# Reading a minibinder interface, side chain by side chain

The target is N-acylneuraminate-9-phosphatase.

Target sequence: MGLSRVQAVFFDLDNTLIDTAGASRLGMLEVIKLLQSKYQYEEEAEIICDKVQVKLSKECFHPYNTCITDLRTSHWEEAIRETKGGTDNRKLAEECYFLWKSTRLQHMTLAEDVKAMLTELRKEVRLLLLTNGDRQTQREKIEACACQSYFDAIVIGGEHKEEKPAPSIFYHCCDLLGVQPGDCVMVGDTLETDIQGGLNAGLKATVWINKNGIVPMKSSPVPHYMVSSVLELPALLPSIDCKLSKSA

Starting binder: MEPMTPDEARAWLSASKREFLALKARGDFEDQGEAFDRANTRYAALKEQYGDDALEIWDEAER

Every structure and every effect on binding here is a computational prediction, not a measurement.

## Helices 1 and 3

Binder F20, on helix 1, has no assignable contacts, because the starting design cannot be placed reliably on the target. Is the F20R mutant predicted to bind more strongly?

Prediction: No, it appears to bind more weakly. Its placement is also uncertain, so no contact explains the decline.

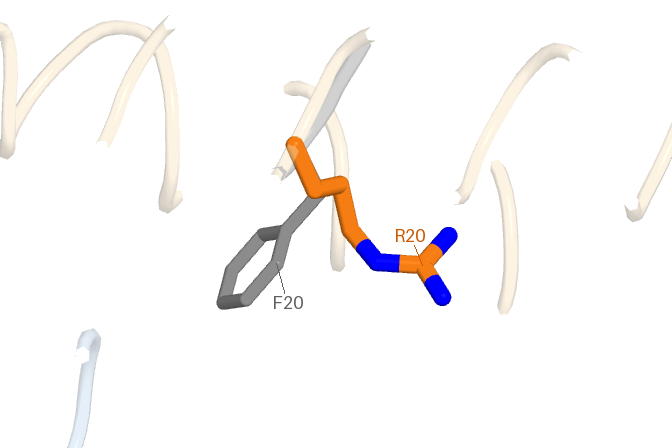
F20R with the old binder overlaid on the new pose, old side chain gray and new orange; target residues, otherwise blue, are too distant to appear. Throughout, dashed lines are the polar contacts of just the one model drawn; the text goes by what most predictions agree on, which may be fewer bonds.

Binder R18 on helix 1 and E62 on helix 3 likewise lack defined partners. Does R18F+E62F improve or worsen predicted binding?

Prediction: It worsens it. Trading two charges for aromatic rings yields no settled pose, and the starting design remains the parent sequence.

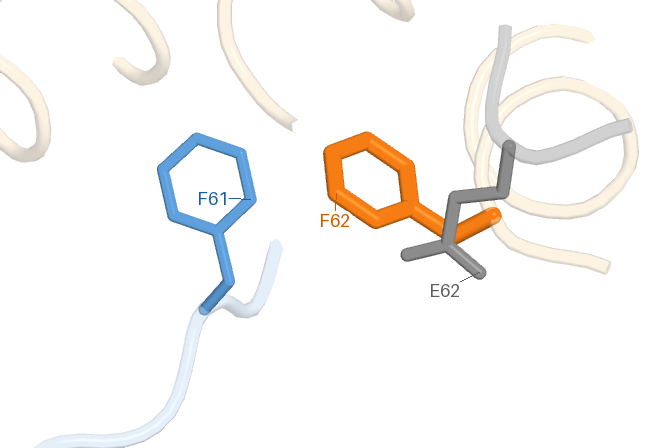
E62F beside target F61.

## Helix 2 and its neighbours

Binder F36 sits on helix 2, also without defined contacts. Is F36Q worth synthesizing if the goal is tighter binding?

Prediction: Yes, likely so, since predicted binding improves greatly. The binder now docks, with Q36 resting against target F61 and H62 and hydrogen-bonding to the H62 backbone. That bond, which a phenylalanine side chain cannot make, probably helps anchor it. This mutant becomes the parent sequence.

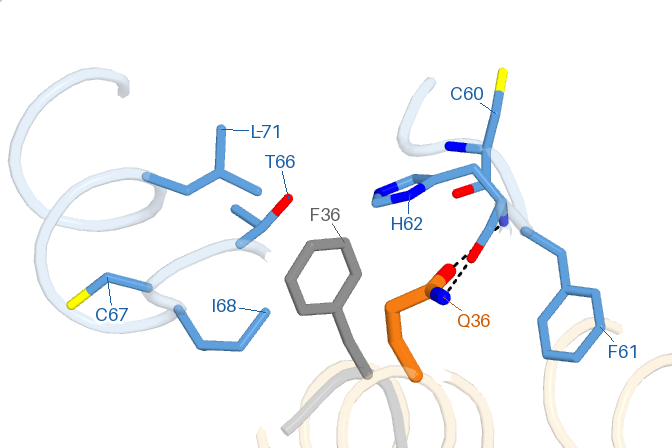
F36Q among target C60, F61, H62 and I68.

On helix 2, binder R38 touches target G133 and D134 and forms a salt bridge with E163. Binder N40 bonds to the backbone of target H62 and Y64 and touches N65. Does R38L+N40E raise predicted binding?

Prediction: It doesn't; it lowers it sharply, leaving no reliable pose. Losing polar links to separate target loops is a plausible cause, though neither replacement can be blamed alone.

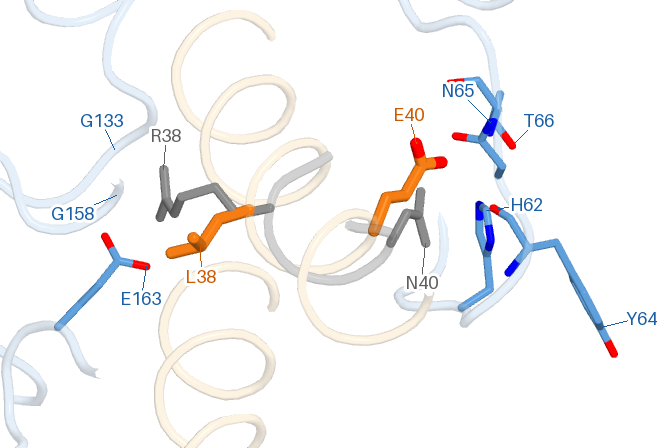
R38L+N40E overlaid on the parent's pose, with target H62, Y64, N65, G133 and E163.

Binder W12, on helix 1, grazes target K161, E162 and E163, while binder R38 pairs with that same E163. Is W12E+R38K predicted to bind more strongly?

Prediction: No, it appears to bind far more weakly. K38 keeps the salt bridge, but E12 lies near target E162, where like charges probably repel. Elsewhere the binder gains contacts with target P63 and Y64 and loses others with K161, P165 and H62, suggesting a shifted fit.

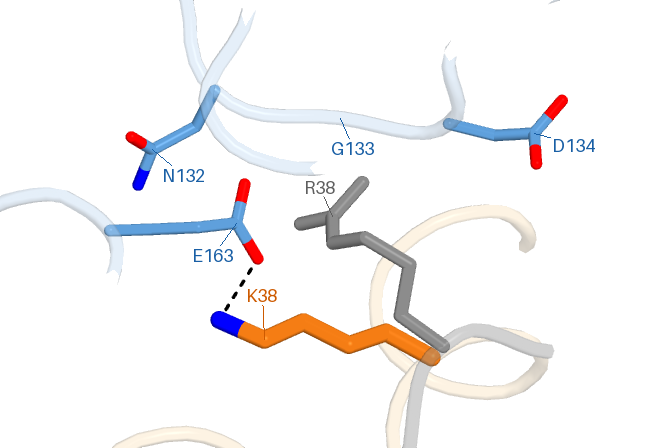
R38K near target N132, G133, D134 and E163.

Binder D28, in a loop, hydrogen-bonds to target N15, and binder R42, on helix 2, to the backbone of target K161. Does D28L+R42Y help or hurt?

Prediction: It hurts modelled binding. L28 leans on target T20, Y42 finds no consistent partner, and binder M4 loses touch with target K161. The new packing seemingly cannot repay two lost hydrogen bonds.

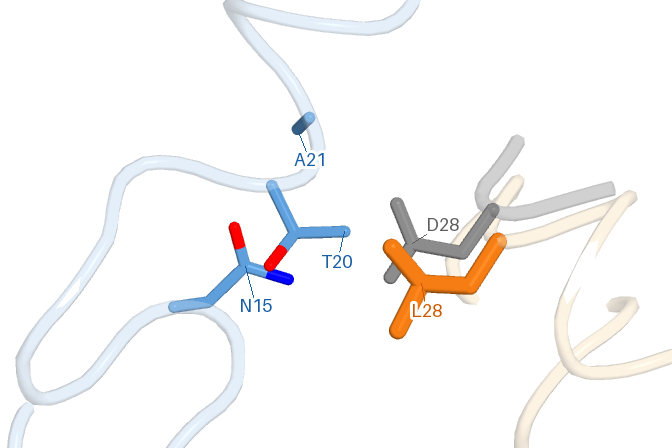
D28L near target N15, T20 and A21.

## The face of helix 1

Binder W12 makes only glancing contact with target K161 through E163. Is W12Y worth making for tighter binding?

Prediction: No, it is expected to bind worse. Y12 still brushes target K161 and E163, but binder R42 loses its backbone bond to target K161. Binder E19 now touches target N132 and approaches the like-charged E163. The cost may therefore be indirect.

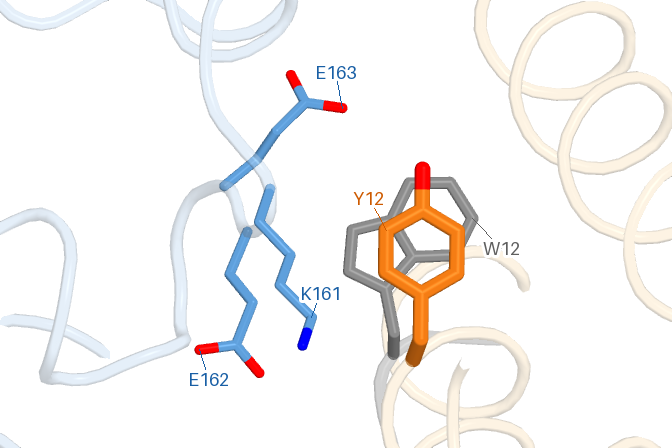
W12Y beside target K161, E162 and E163.

Binder F20 lies against target E59, C60 and F61. Binder Q32, on helix 2, hydrogen-bonds to target E59 and the L56 backbone. Would you say F20I+Q32M raises binding?

Prediction: It doesn't; computed binding falls steeply and the pose becomes uncertain. Isoleucine lacks the broad ring and methionine the hydrogen-bonding amide, so either loss could matter.

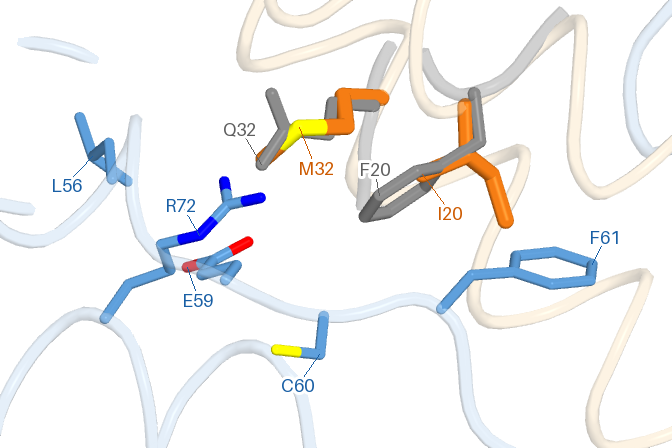
F20I+Q32M overlaid on the parent's pose, with target L56, E59, C60 and F61.

Binder S16, on helix 1, touches target F61. Binder D31, on helix 2, forms salt bridges with target R104 and K141, close to the acidic D14. Is S16R+D31E predicted to bind more strongly?

Prediction: Yes, it appears to bind much more strongly. R16 keeps the contact with target F61 and adds a hydrogen bond to the K164 backbone, while binder E31 retains the same charged neighbours. Longer side chains may span these gaps better, although their contributions cannot be separated. Both replacements enter the parent sequence.

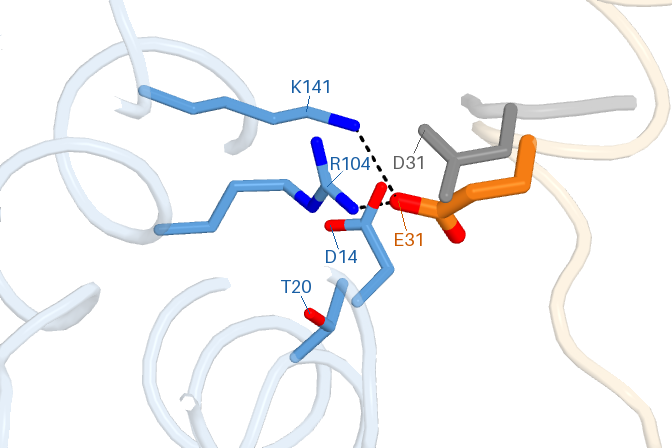
D31E among target D14, T20, R104 and K141.

## Around the target's F61 loop

In the parent sequence, Q36 touches target F61 and Y64 and bonds to the H62 backbone, while binder E62 only skims target F61 and H62. Does Q36H+E62T improve or worsen binding?

Prediction: It improves modelled binding, and both replacements carry forward. H36 preserves the glutamine's contacts, and T62 settles against target F61. Binder D37 and N40 gain hydrogen bonds to target Y64, though binder K24 loses one to target S57. A closer fit along this loop probably explains the pair's advantage.

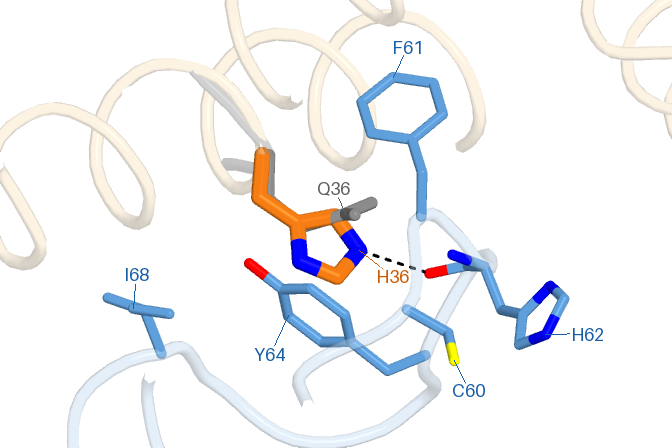
Q36H among target F61, H62, Y64 and I68.

Binder K47, on helix 2, lightly contacts target N65, and binder W58, on helix 3, covers target F61, H62 and P63. Does K47Y+W58M merit synthesis as a tighter binder?

Prediction: No, it is expected to bind far worse, and no dependable pose remains. Removing tryptophan's wide ring from the loop is a likely cause, but K47Y may contribute.

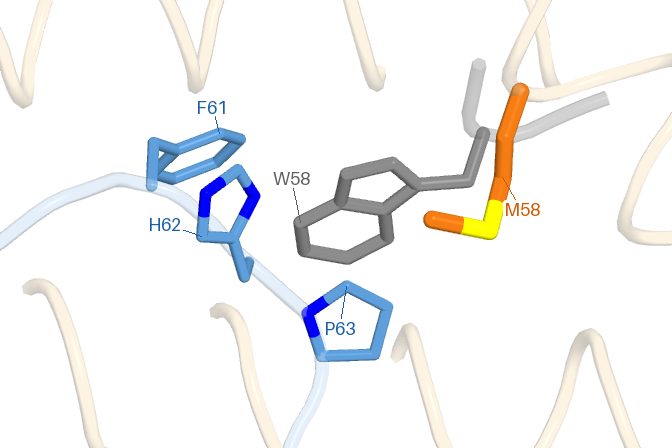
W58M overlaid on the parent's pose, with target F61, H62 and P63.

## Charged patches and aromatic contacts

Binder K24, on helix 1, touches target S57 and bonds to the E59 backbone. Binder E34, on helix 2, touches target T137 and pairs with K141, near the like-charged D14. Does K24R+E34A raise binding?

Prediction: It doesn't; computed binding is about flat, and the parent sequence stays. R24 adds a bond to the backbone of target S57, while A34 has no lasting contact. Gain and loss may cancel, or both may be small.

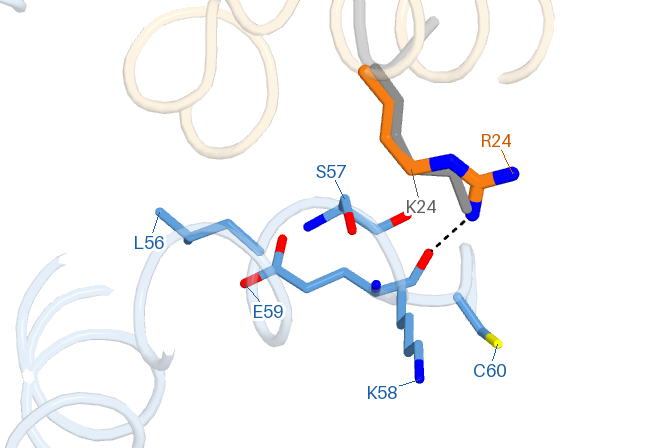
K24R beside target S57, K58 and E59.

Binder D28 now sits near target D189, another negative charge. Is D28T predicted to bind more strongly?

Prediction: No, it appears to bind far more weakly, with no trustworthy placement. The contacts do not explain this, since removing a repulsion ought to help. Aspartate may support the shape of the binder's loop.

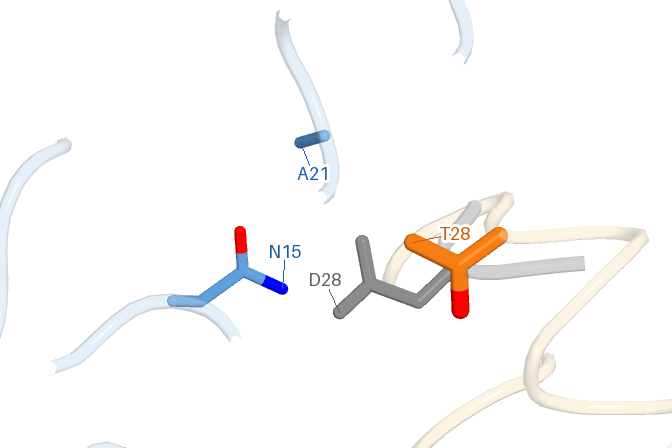
D28T overlaid on the parent's pose, with target N15 and A21.

The ring of binder F20 still rests on target E59, C60 and F61. Does F20Y strengthen or weaken binding?

Prediction: It weakens modelled binding. Y20 still touches target F61 and bonds to the E59 backbone, and binder K24 regains its bond to target S57. Packing against target E59 and C60 is lost, however, and the new bonds may not offset that and the cost of stripping water from a hydroxyl.

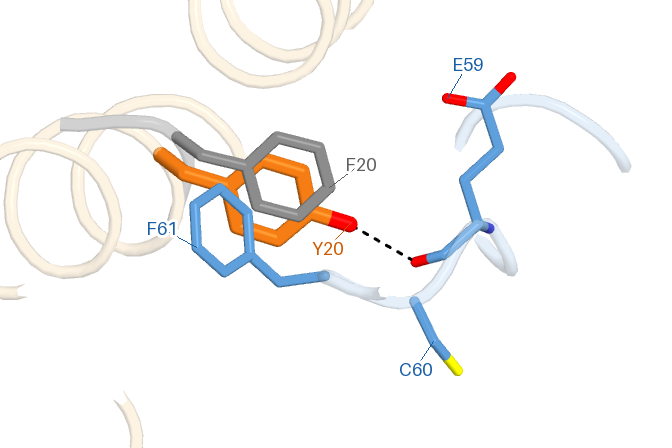
F20Y beside target E59, C60 and F61.

Binder E30, on helix 2, forms salt bridges with target R72 and K101 and touches W100 and R104. Binder E34 contacts target T137 and K141. Is E30D+E34M worth synthesizing for tighter binding?

Prediction: Probably not; predicted binding looks unchanged, and neither replacement is kept. D30 retains the packing and pairs with target K101 and R104, while M34 just reaches target D134 and T137. The basic patch seems to accept either acid, and the salt bridge from binder position 34 looks dispensable.

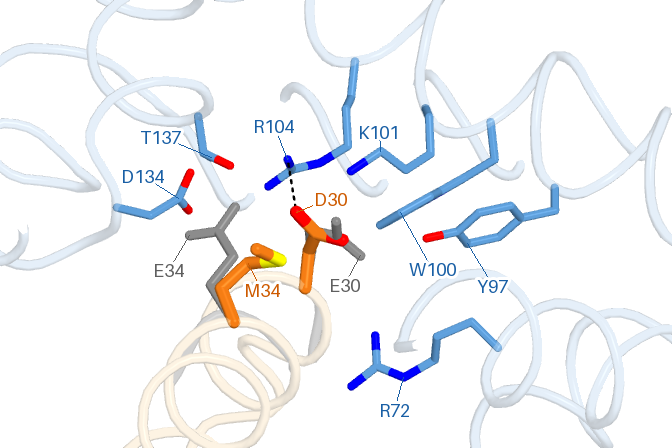
E30D+E34M with target R72, W100, K101, R104, D134 and T137.

Binder H36 touches target F61 and Y64 and bonds to the H62 backbone. One turn along helix 2, binder A39 also meets target F61. Does H36N+A39P raise binding?

Prediction: It doesn't; computed binding drops heavily and the docking becomes unreliable. Proline probably disrupts the helix, and asparagine may be too short for the backbone bond, but neither is tested alone.

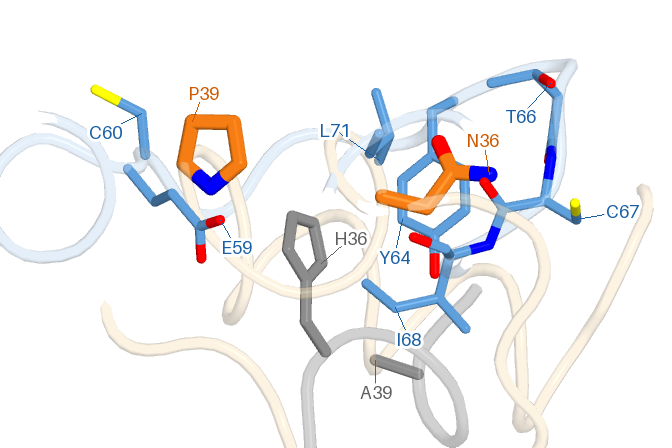
H36N+A39P overlaid on the parent's pose, with target C60, Y64 and I68.

## The whole interface

The best design carries S16R+D31E+F36H+E62T and is predicted to bind far better than the start, with a confidently modelled interface.

Final sequence: MEPMTPDEARAWLSARKREFLALKARGDFEEQGEAHDRANTRYAALKEQYGDDALEIWDEATR

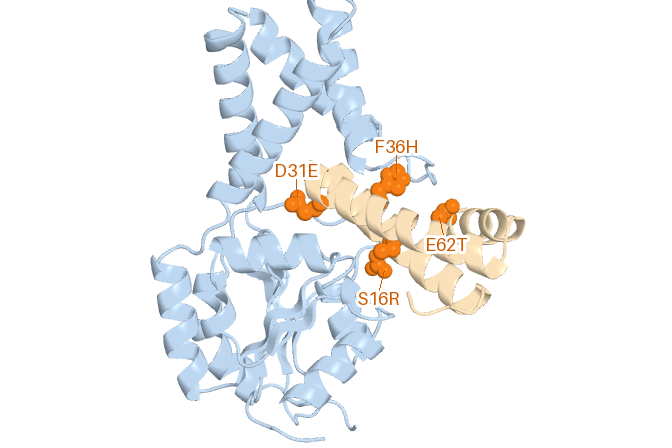
The final complex, target pale blue and binder pale orange, with side chains that differ from the start as orange spheres.

The predictions favor a binder that surrounds the target loop from E59 to Y64. The clearest evidence is at binder position 36, where glutamine or histidine can bond to the target backbone. Around it, binder F20 and W58 supply aromatic packing, T62 adds a small contact, and Q32, D37 and N40 contribute hydrogen bonds.

Beyond that loop, they favor acids at binder positions 30 and 31 facing target K101, R104 and K141, and arginines at binder positions 16 and 38 reaching the target's K164 backbone and E163, respectively. Many of these preferences rest on paired replacements.

Binder position 34 appears tolerant, whereas W12 and D28 are best retained. The predictions argue against phenylalanine at 36, arginine or tyrosine at 20, an acid near target E162 and, probably, proline within helix 2.